Editing a minibinder against an ATP-cone protein

The target is an ATP-cone domain-containing protein from an Oscillospiraceae bacterium, possibly just one domain of it: MRIIKRSGQNEKFSLNKLRLSVTYASDRSGKPLNKGDLDVVVSEIMQIIGNRDSIKSVHIKMITAGVLYVLGFREISKQYSDFKV

The starting design is a 93-residue minibinder: MDRQERIDRIADFLEDLLDEIVFDPENDPDDAIDELYLAVELFERFLPGNPPQKERLLPIVDEIKDVVESFGPDELRKRRPEFLARIDEIRRI

Modelled complex:
């Protein structure tokens, strides 16, 4: 799967990069996710993304923020939304 | 997490998104409108079956989009209490 950046550039999707971006926001929140909660968050994001050839980076950001918010990680969702790529 | 808690969290998220459009002058309104439609799609993920909340919310988000595109965020600000009340109705379905 390819990520389409705001610049129009293409990059390869990396699950590890997604996990790291969520971990970074989690660490800034003051109540970091444990590994189990992180796995659930990432799993929910990947199920929403599903099987597609490409996705805009802004859409990954919005999905991630939405999943964090709905699962009860409101502060982490806010920290993630403030994170710049 | 029970069904009512899921509904309330998604409604809270929609209301926070509406406030970002209205009160954050640096927010790109096209991105914020996309995020509203995404939030409606989250109902299908977190509420199994055919959730009636989605059918109630789509016309509201369509109207928010039309207001912002036709008249700008200041008109949405004037109508914010109306839109908040209509979003809140999904908590009672």
């Amino acid at each position: 799967m390819r990520i389409i950046k705001r610049s129009g550039q293409n990059e390869k999707f990396s699950l590890n990069k997604l996990r790291l971006s969520v971990t970074y926001a989690s660490d800034r929140s003051g109540k970091p996710l444990n590994k189990g909660d992180l796995d659930v968050v990432v799993s929910e994001i990947m199920q929403i993304i599903g099987n597609r050839d490409s996705i805009k980076s802004v859409h990954i950001k919005m999905i991630t923020a939405g999943v964090l918010y709905v699962l009860g990680f409101r502060e982490i969702s806010k920290q993630y939304s403030d994170f710049k790529v | 997490m029970d069904r009512q808690e899921r509904i309330d969290r998604i409604a809270d998220f929609l209301e926070d998104l509406l406030d970002e459009i209205v009160f954050d002058p640096e927010n790109d309104p096209d991105d914020a409108i996309d995020e509203l439609y995404l939030a409606v799609e989250l109902f299908e993920r977190f509420l199994p079956g055919n959730p009636p909340q989605k059918e109630r919310l789509l016309p509201i988000v369509d109207e928010i989009k039309d207001v912002v595109e036709s008249f700008g965020p200041d008109e949405l600000r004037k109508r914010r209490p109306e839109f908040l009340a209509r979003i809140d109705e999904i908590r009672r379905i």

The site is a largely helical face of the target, with a nonpolar stretch around M62, G66, Y69 and V70 and polar residues such as R6, E44 and Q47 at its margins. The binder lays its first two helices across it. All structures and binding outcomes here are computational estimates, and none has been measured. Each trial edits the incumbent, the best design so far, and is compared with it. Edits are always to the binder.

Trial 1. Q: What does A11V, in the first helix, do to the starting design? A: Predicted binding is improved, and V11 is carried forward. Neither side chain keeps a steady hold on the target, so direct contact does not explain the gain. Elsewhere, binder L17 meets target M62, binder F46 meets target E44, and binder D31 switches its salt bridge from target R6 to K56, which suggests a small resettling of the helices.

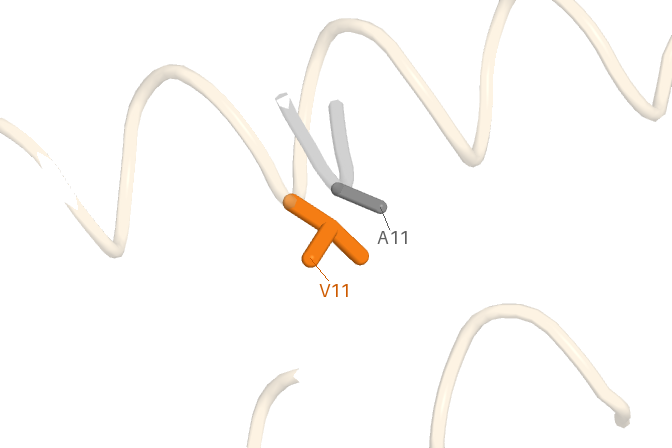
A11V has no target residue near enough to draw; close-ups show the old side chain in gray, the new in orange and target residues in blue. Throughout, dashed lines are the polar contacts of just the one model drawn; the text follows the consensus of the predictions, so the two can differ.

Trial 2. Q: How do R9M and D16G in the first helix fare with F46Y in the second? A: They come out far behind in the prediction and are dropped. In the incumbent, R9 hydrogen-bonds to the backbone of target V70, D16 to target Y69, and F46 rests against target E44, V67 and V70. The variant has no reliable modelled pose. Methionine and glycine cannot make those side-chain bonds, but no single edit can be blamed.

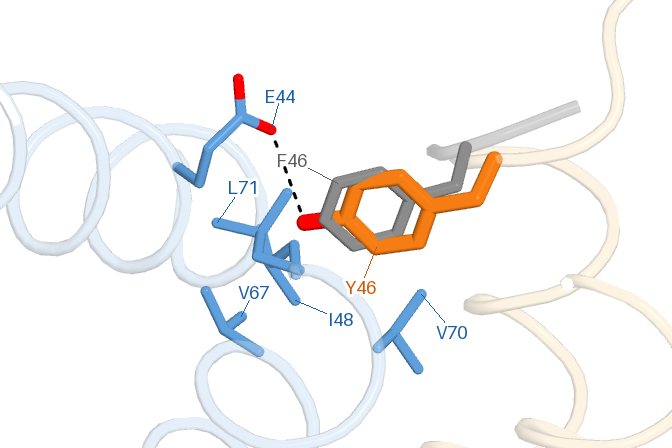
F46Y is shown with target E44, I48, V67, V70 and L71.

Trial 3. Q: What if F13M in the first helix joins D31W and L38I in the second? A: The set is expected to hurt greatly, so the incumbent stays. Binder F13 covers target M62, A65, G66 and Y69, D31 pairs with target K56, and L38 touches target H59 and M62. The new placement is too uncertain to read, though losing a ring and a charge together plausibly contributes.

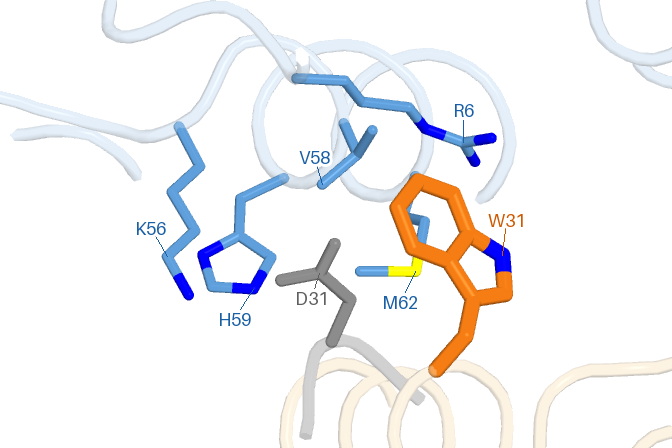
D31W is shown with target R6, K56, V58, H59 and M62.

Trial 4. Q: Can the two helices take D16L, D31A and F46Q together? A: Predicted binding is sharply reduced, and the set is discarded. The edits remove the groups that hydrogen-bond to target Y69 and pair with target K56, along with the ring against target V67 and V70. With no dependable pose to inspect, their effects cannot be separated.

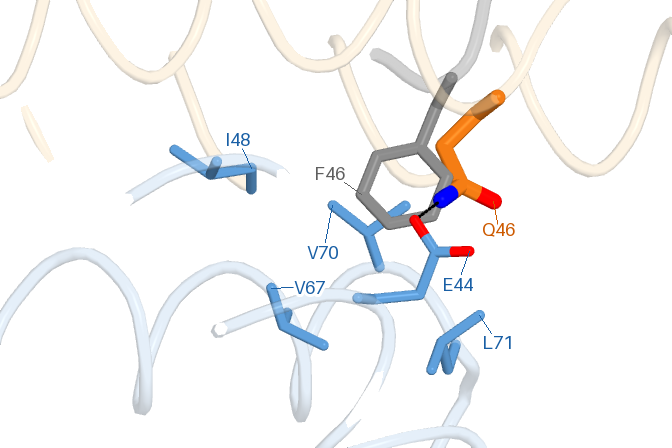
F46Q is shown with target E44, I48, V67, V70 and L71.

Trial 5. Q: What follows from D12N, which neutralizes an acid in the first helix? A: Predicted binding is essentially unchanged, and D12 stays. Asparagine still leans on target Y69 but gives up the aspartate's salt bridge to target R74. That charge pair appears to add little, as is common where water competes for both partners.

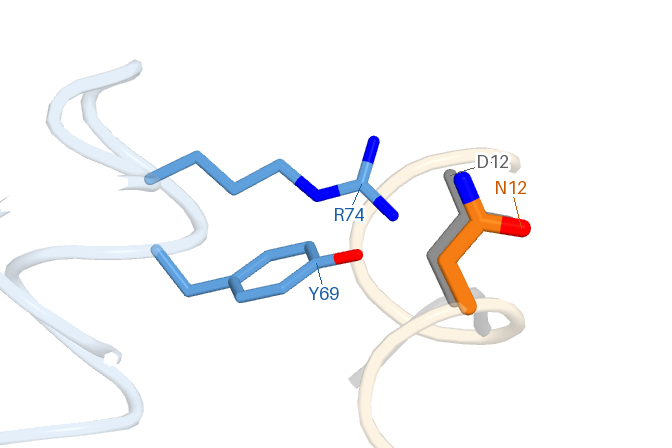
D12N is shown with target Y69 and R74.

Trial 6. Q: How does the design respond to M1L at its tip, I10V in the first helix and L38H in the second? A: It falls far behind in the prediction, and the edits are set aside. Binder M1 grazes target V70, I10 sits against it, and L38 lies on target H59 and M62. A polar ring beside M62 may be unwelcome, but the variant yields no trustworthy pose and the cause remains open.

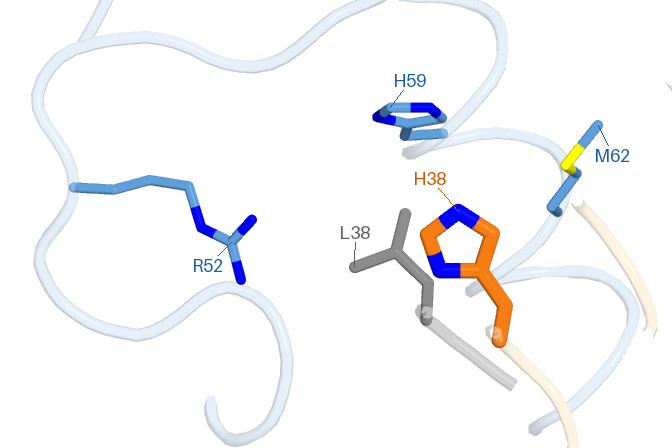
L38H is shown with target R52, H59 and M62.

Trial 7. Q: What does D16L do on its own? A: It is expected to help, and L16 enters the incumbent. Aspartate's hydrogen bond to target Y69 gives way to nonpolar contact with the same residue. Covering the tyrosine ring seems worth more than bonding to it. The loss in trial 4 therefore probably traces to D31A, F46Q or the combination.

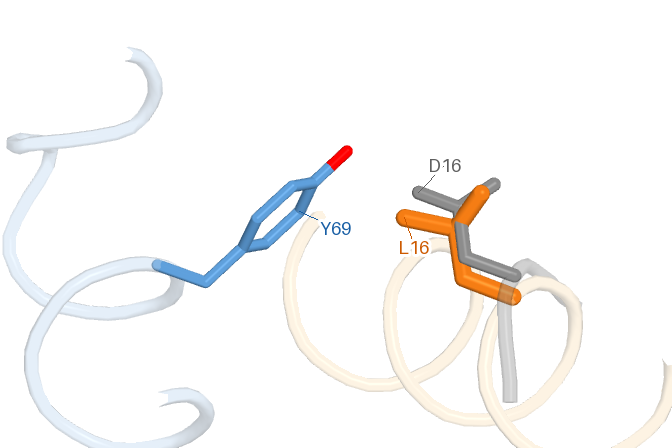
D16L is shown with target Y69.

Trial 8. Q: What happens with F13P in the first helix and D31Y in the second? A: Predicted binding drops steeply, and neither is kept. The incumbent's F13 spans target M62 through Y69, while D31 pairs with target K56 and makes a backbone hydrogen bond with target H59. The variant cannot be placed with confidence. Proline tends to disrupt helices and tyrosine lacks the charge, so either could be responsible.

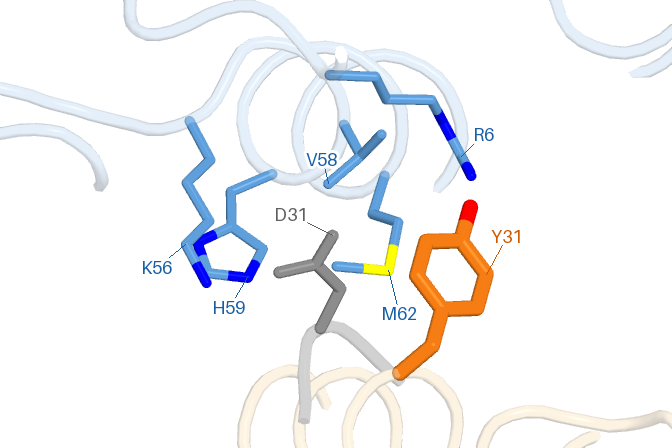
D31Y is shown with target R6, K56, V58, H59 and M62.

Trial 9. Q: Where do E5Q in the first helix and D34E and R45H in the second leave the design? A: It comes out ahead in the prediction, and all three are carried forward. Position 5 stays clear of the target, and E34 touches target H59 as D34 does. H45 replaces arginine's salt bridge to target E44 with a hydrogen bond, still lying against Q47 and I48. That salt bridge looks dispensable, but the contacts do not reveal which edit helps.

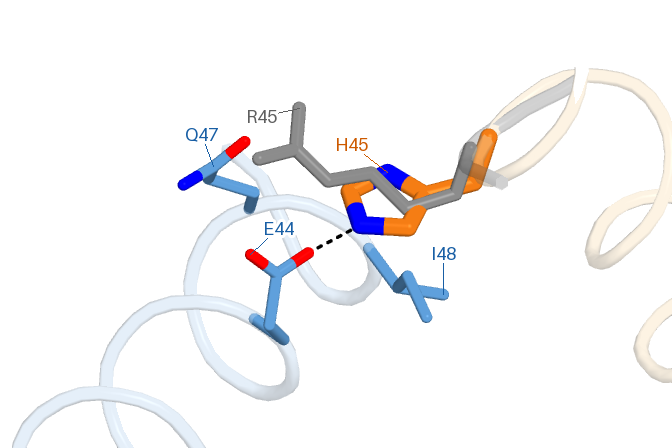
R45H is shown with target E44, Q47 and I48.

Trial 10. Q: What comes of R9P and F13Y, both in the first helix? A: The pair is expected to hurt badly and is dropped. P9 still touches target V70 but loses arginine's hydrogen bond to its backbone. Y13 bonds to the backbone of target G66 and stays against Y69, yet leaves M62 and A65. A strained helix, a displaced ring or both could explain the loss.

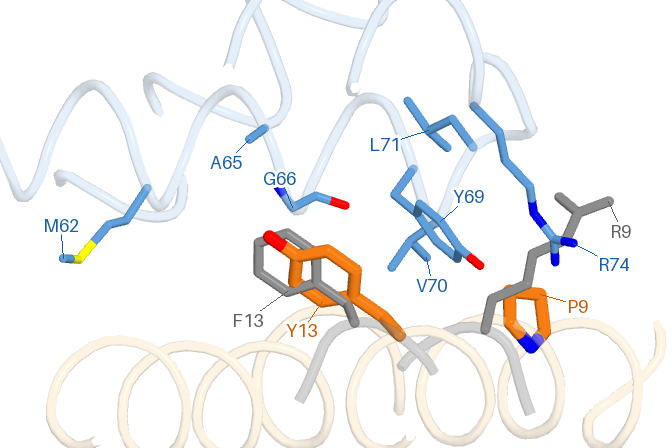
F13Y and R9P are shown with target M62, A65, G66, Y69, V70, L71 and R74.

Trial 11. Q: Does D24N, in the loop after the first helix, make a difference? A: Predicted binding stays about level, so D24 remains. Unlike the aspartate, N24 touches target K84, while binder L17 reaches target F83 and binder E20 reaches V85. These added contacts with the target's tail bring no clear predicted gain, so a larger footprint is not enough by itself.

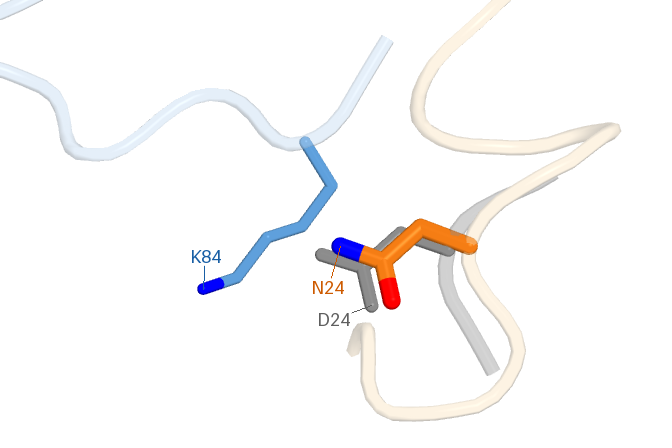
D24N is shown with target K84, the old binder laid onto the new pose.

Trial 12. Q: What about E20N in the first helix with L38A in the second? A: Predicted binding is greatly improved, and both join the incumbent. Where E20 has no steady partner, N20 nestles against target F83 and V85 and hydrogen-bonds to the backbone of K84. A38, though smaller than leucine, keeps target H59 and M62 and adds I63, while binder D31 returns from target K56 to R6. Alanine may let the helices sit closer, and a neutral amide may suit the tail better than an acid, but neither edit is tested alone.

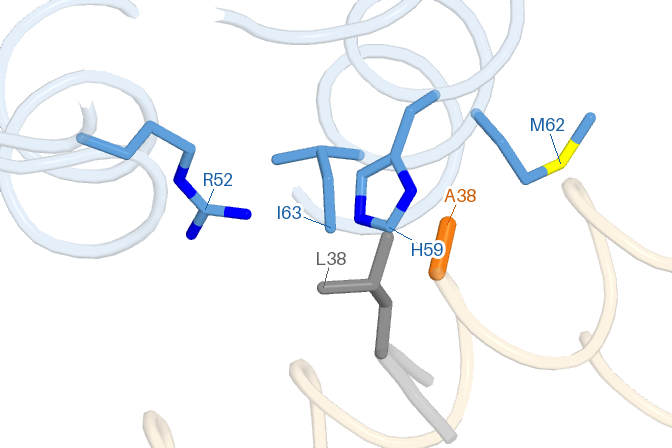
L38A is shown with target R52, H59, M62 and I63.

Trial 13. Q: What is the effect of F13L alone? A: It lands far behind in the prediction, and F13 stays. Leucine retains target M62, Y69 and F83 but loses A65 and G66. Binder L16 also parts from target Y69 and F83, and binder N20 from F83. The broad, flat ring apparently fills the space over the small A65 and G66 and steadies its neighbours, which nonpolar character alone does not achieve.

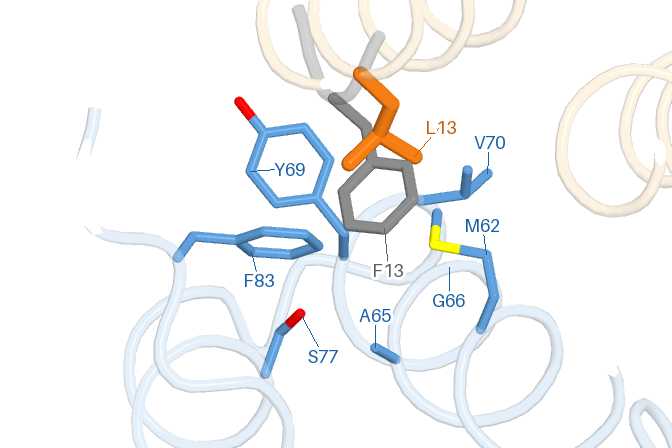
F13L is shown with target M62, A65, G66, Y69, V70, S77 and F83.

Trial 14. Q: How does F13K fare alongside E34Q in the second helix? A: Predicted binding is heavily reduced, and both are discarded. Of phenylalanine's target partners, K13 keeps only G66, and binder L16 again loses target Y69 and F83. Q34 still hydrogen-bonds to target H59 but forfeits the salt bridge to K56. A charge on the nonpolar patch is the likelier problem given trial 13, although E34Q may contribute.

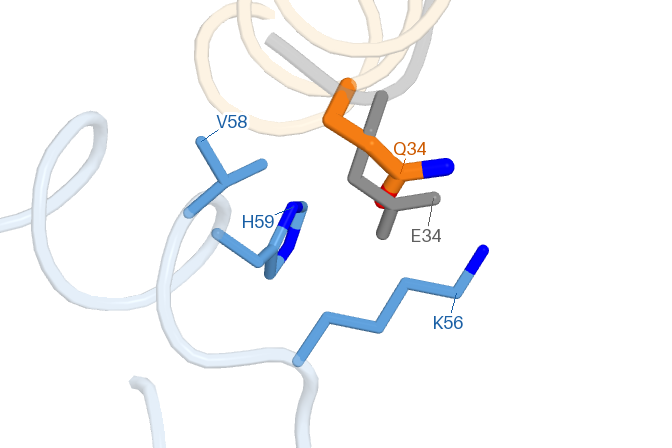
E34Q is shown with target K56, V58 and H59.

Trial 15. Q: What if F13H is combined with E35F and L42H in the second helix? A: The combination is expected to hurt severely, leaving the incumbent in place. H13 holds target A65 and Y69 but not M62, G66 or F83. F35 keeps target M62 and loses V58, while H42 stays on target G66 and adds a hydrogen bond to the I63 backbone. Polar rings may suit this nonpolar stretch poorly, though the edits are not separated.

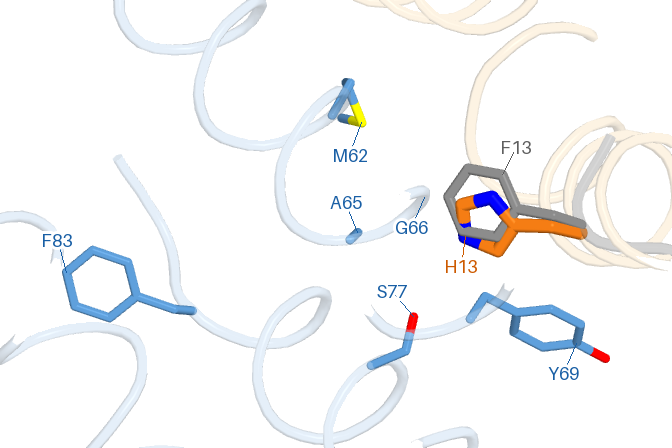
F13H is shown with target M62, A65, G66, Y69, S77 and F83.

Trial 16. Q: What do R9T, F13L and F23I, all in the first helix, do together? A: They trail by a wide margin in the prediction and are not kept. T9 touches target Y69 and V70 without arginine's backbone hydrogen bond, L13 retains only target Y69, and I23 loses a faint brush with target V85. Since F13L alone causes a large predicted loss, this says little about the other two edits.

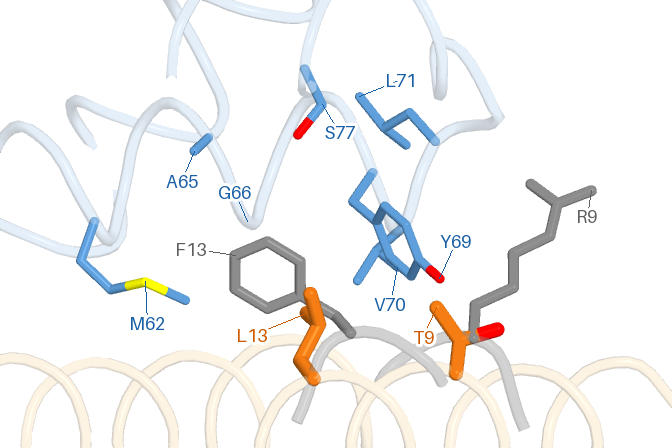
F13L and R9T are shown with target M62, A65, G66, Y69, V70, L71 and S77.

Trial 17. Q: What changes with L16W, a larger side chain in the first helix? A: Predicted binding is reduced, and L16 stays. Tryptophan lies against target K78 and S81 instead of leucine's partners, Y69 and F83. Binder F13, L17 and N20 all lose target F83 too. The indole is probably too bulky for this cluster and dislodges the target's tail.

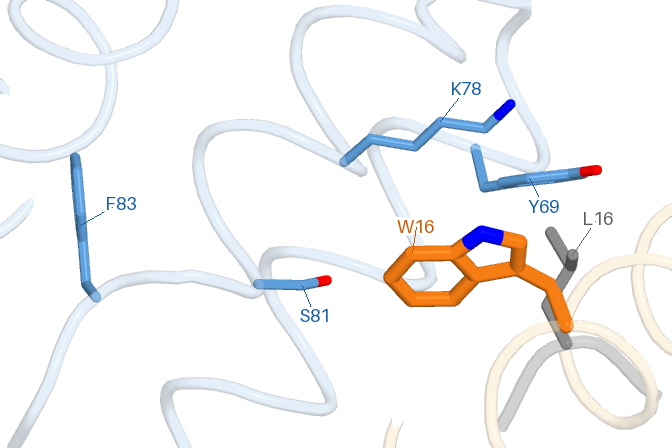
L16W is shown with target Y69, K78, S81 and F83.

Trial 18. Q: What does R56A, in the third helix, bring? A: The prediction shows no real change, and the incumbent keeps R56. Neither side chain has a lasting contact with the target, which fits a position outside the interface.

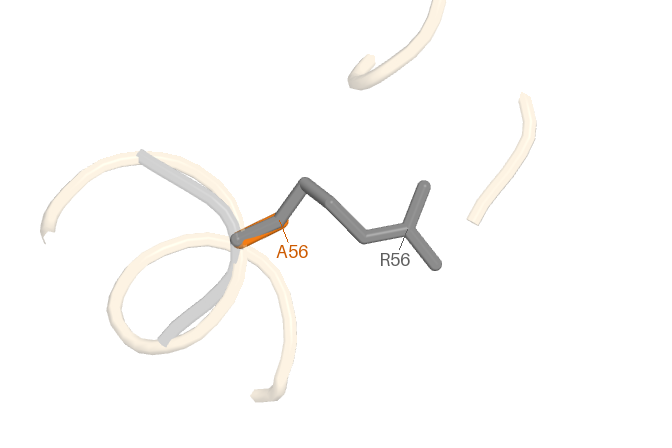
R56A is shown with no target residue close enough to draw.

Trial 19. Q: How does E41H, in the second helix, turn out? A: It is expected to hurt a great deal and is dropped. Glutamate forms a salt bridge with target R52, hydrogen-bonds to H59 and lies against I48, whereas histidine holds none of them. Binder E34 also loses its close fit against target H59, and A38 parts from target I63. The acid seems to anchor this part of the helix.

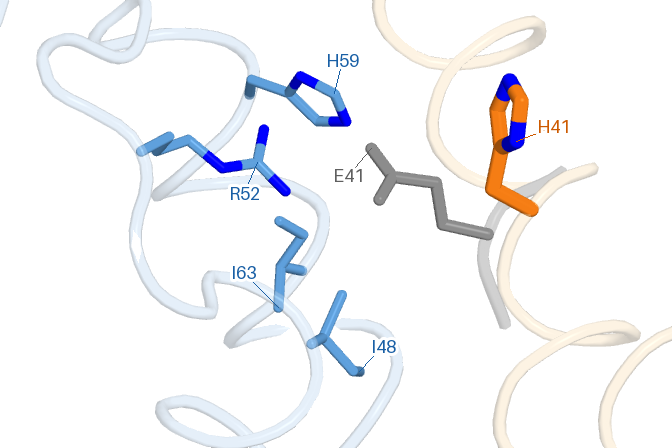
E41H is shown with target I48, R52, H59 and I63.

The best design overall comes from trial 12. It carries E5Q, A11V, D16L, E20N, D34E, L38A and R45H, has a confidently modelled interface, and is predicted to bind far better than the start: MDRQQRIDRIVDFLELLLDNIVFDPENDPDDAIEELYAAVELFEHFLPGNPPQKERLLPIVDEIKDVVESFGPDELRKRRPEFLARIDEIRRI

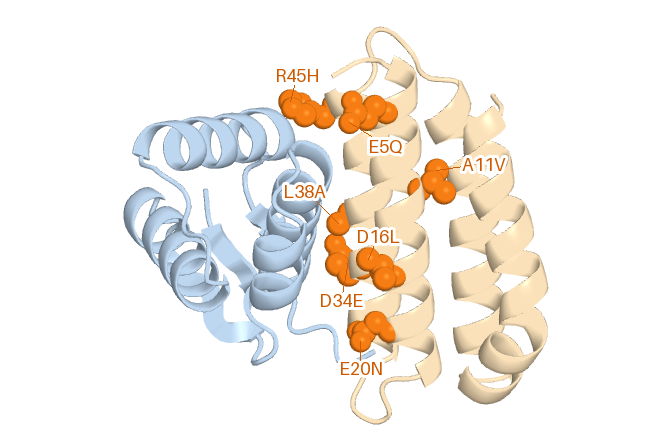
The final complex shows the target in pale blue and the binder in pale orange, with side chains that differ from the start as orange spheres.

What does this target want? The predictions favor a nonpolar core built around binder F13, whose ring covers target M62, A65, G66, Y69 and F83. Every variant replacing it falls far behind, although only leucine is tested alone. Beside it, position 16 does better with a medium nonpolar side chain against target Y69 and F83 than with aspartate or tryptophan. The predictions also favor the pairing of a neutral amide at 20, facing the target's tail, with a small residue at 38, facing target H59, M62 and I63.

Among the polar contacts, the clearest preference is for glutamate at binder 41, which engages target R52 and H59. The best design also keeps R9 bonded to the backbone of target V70, acids at 31 and 34 facing target R6 and K56, and L42 and F46 over target G66, V67 and V70, but these are only ever changed alongside other edits. Charge at binder 12, 24 and 56 appears to matter little, and histidine can serve at 45. The things to avoid, by these predictions, are losing the phenylalanine at 13, crowding position 16, giving up the acid at 41 and, less certainly, putting proline in the first helix.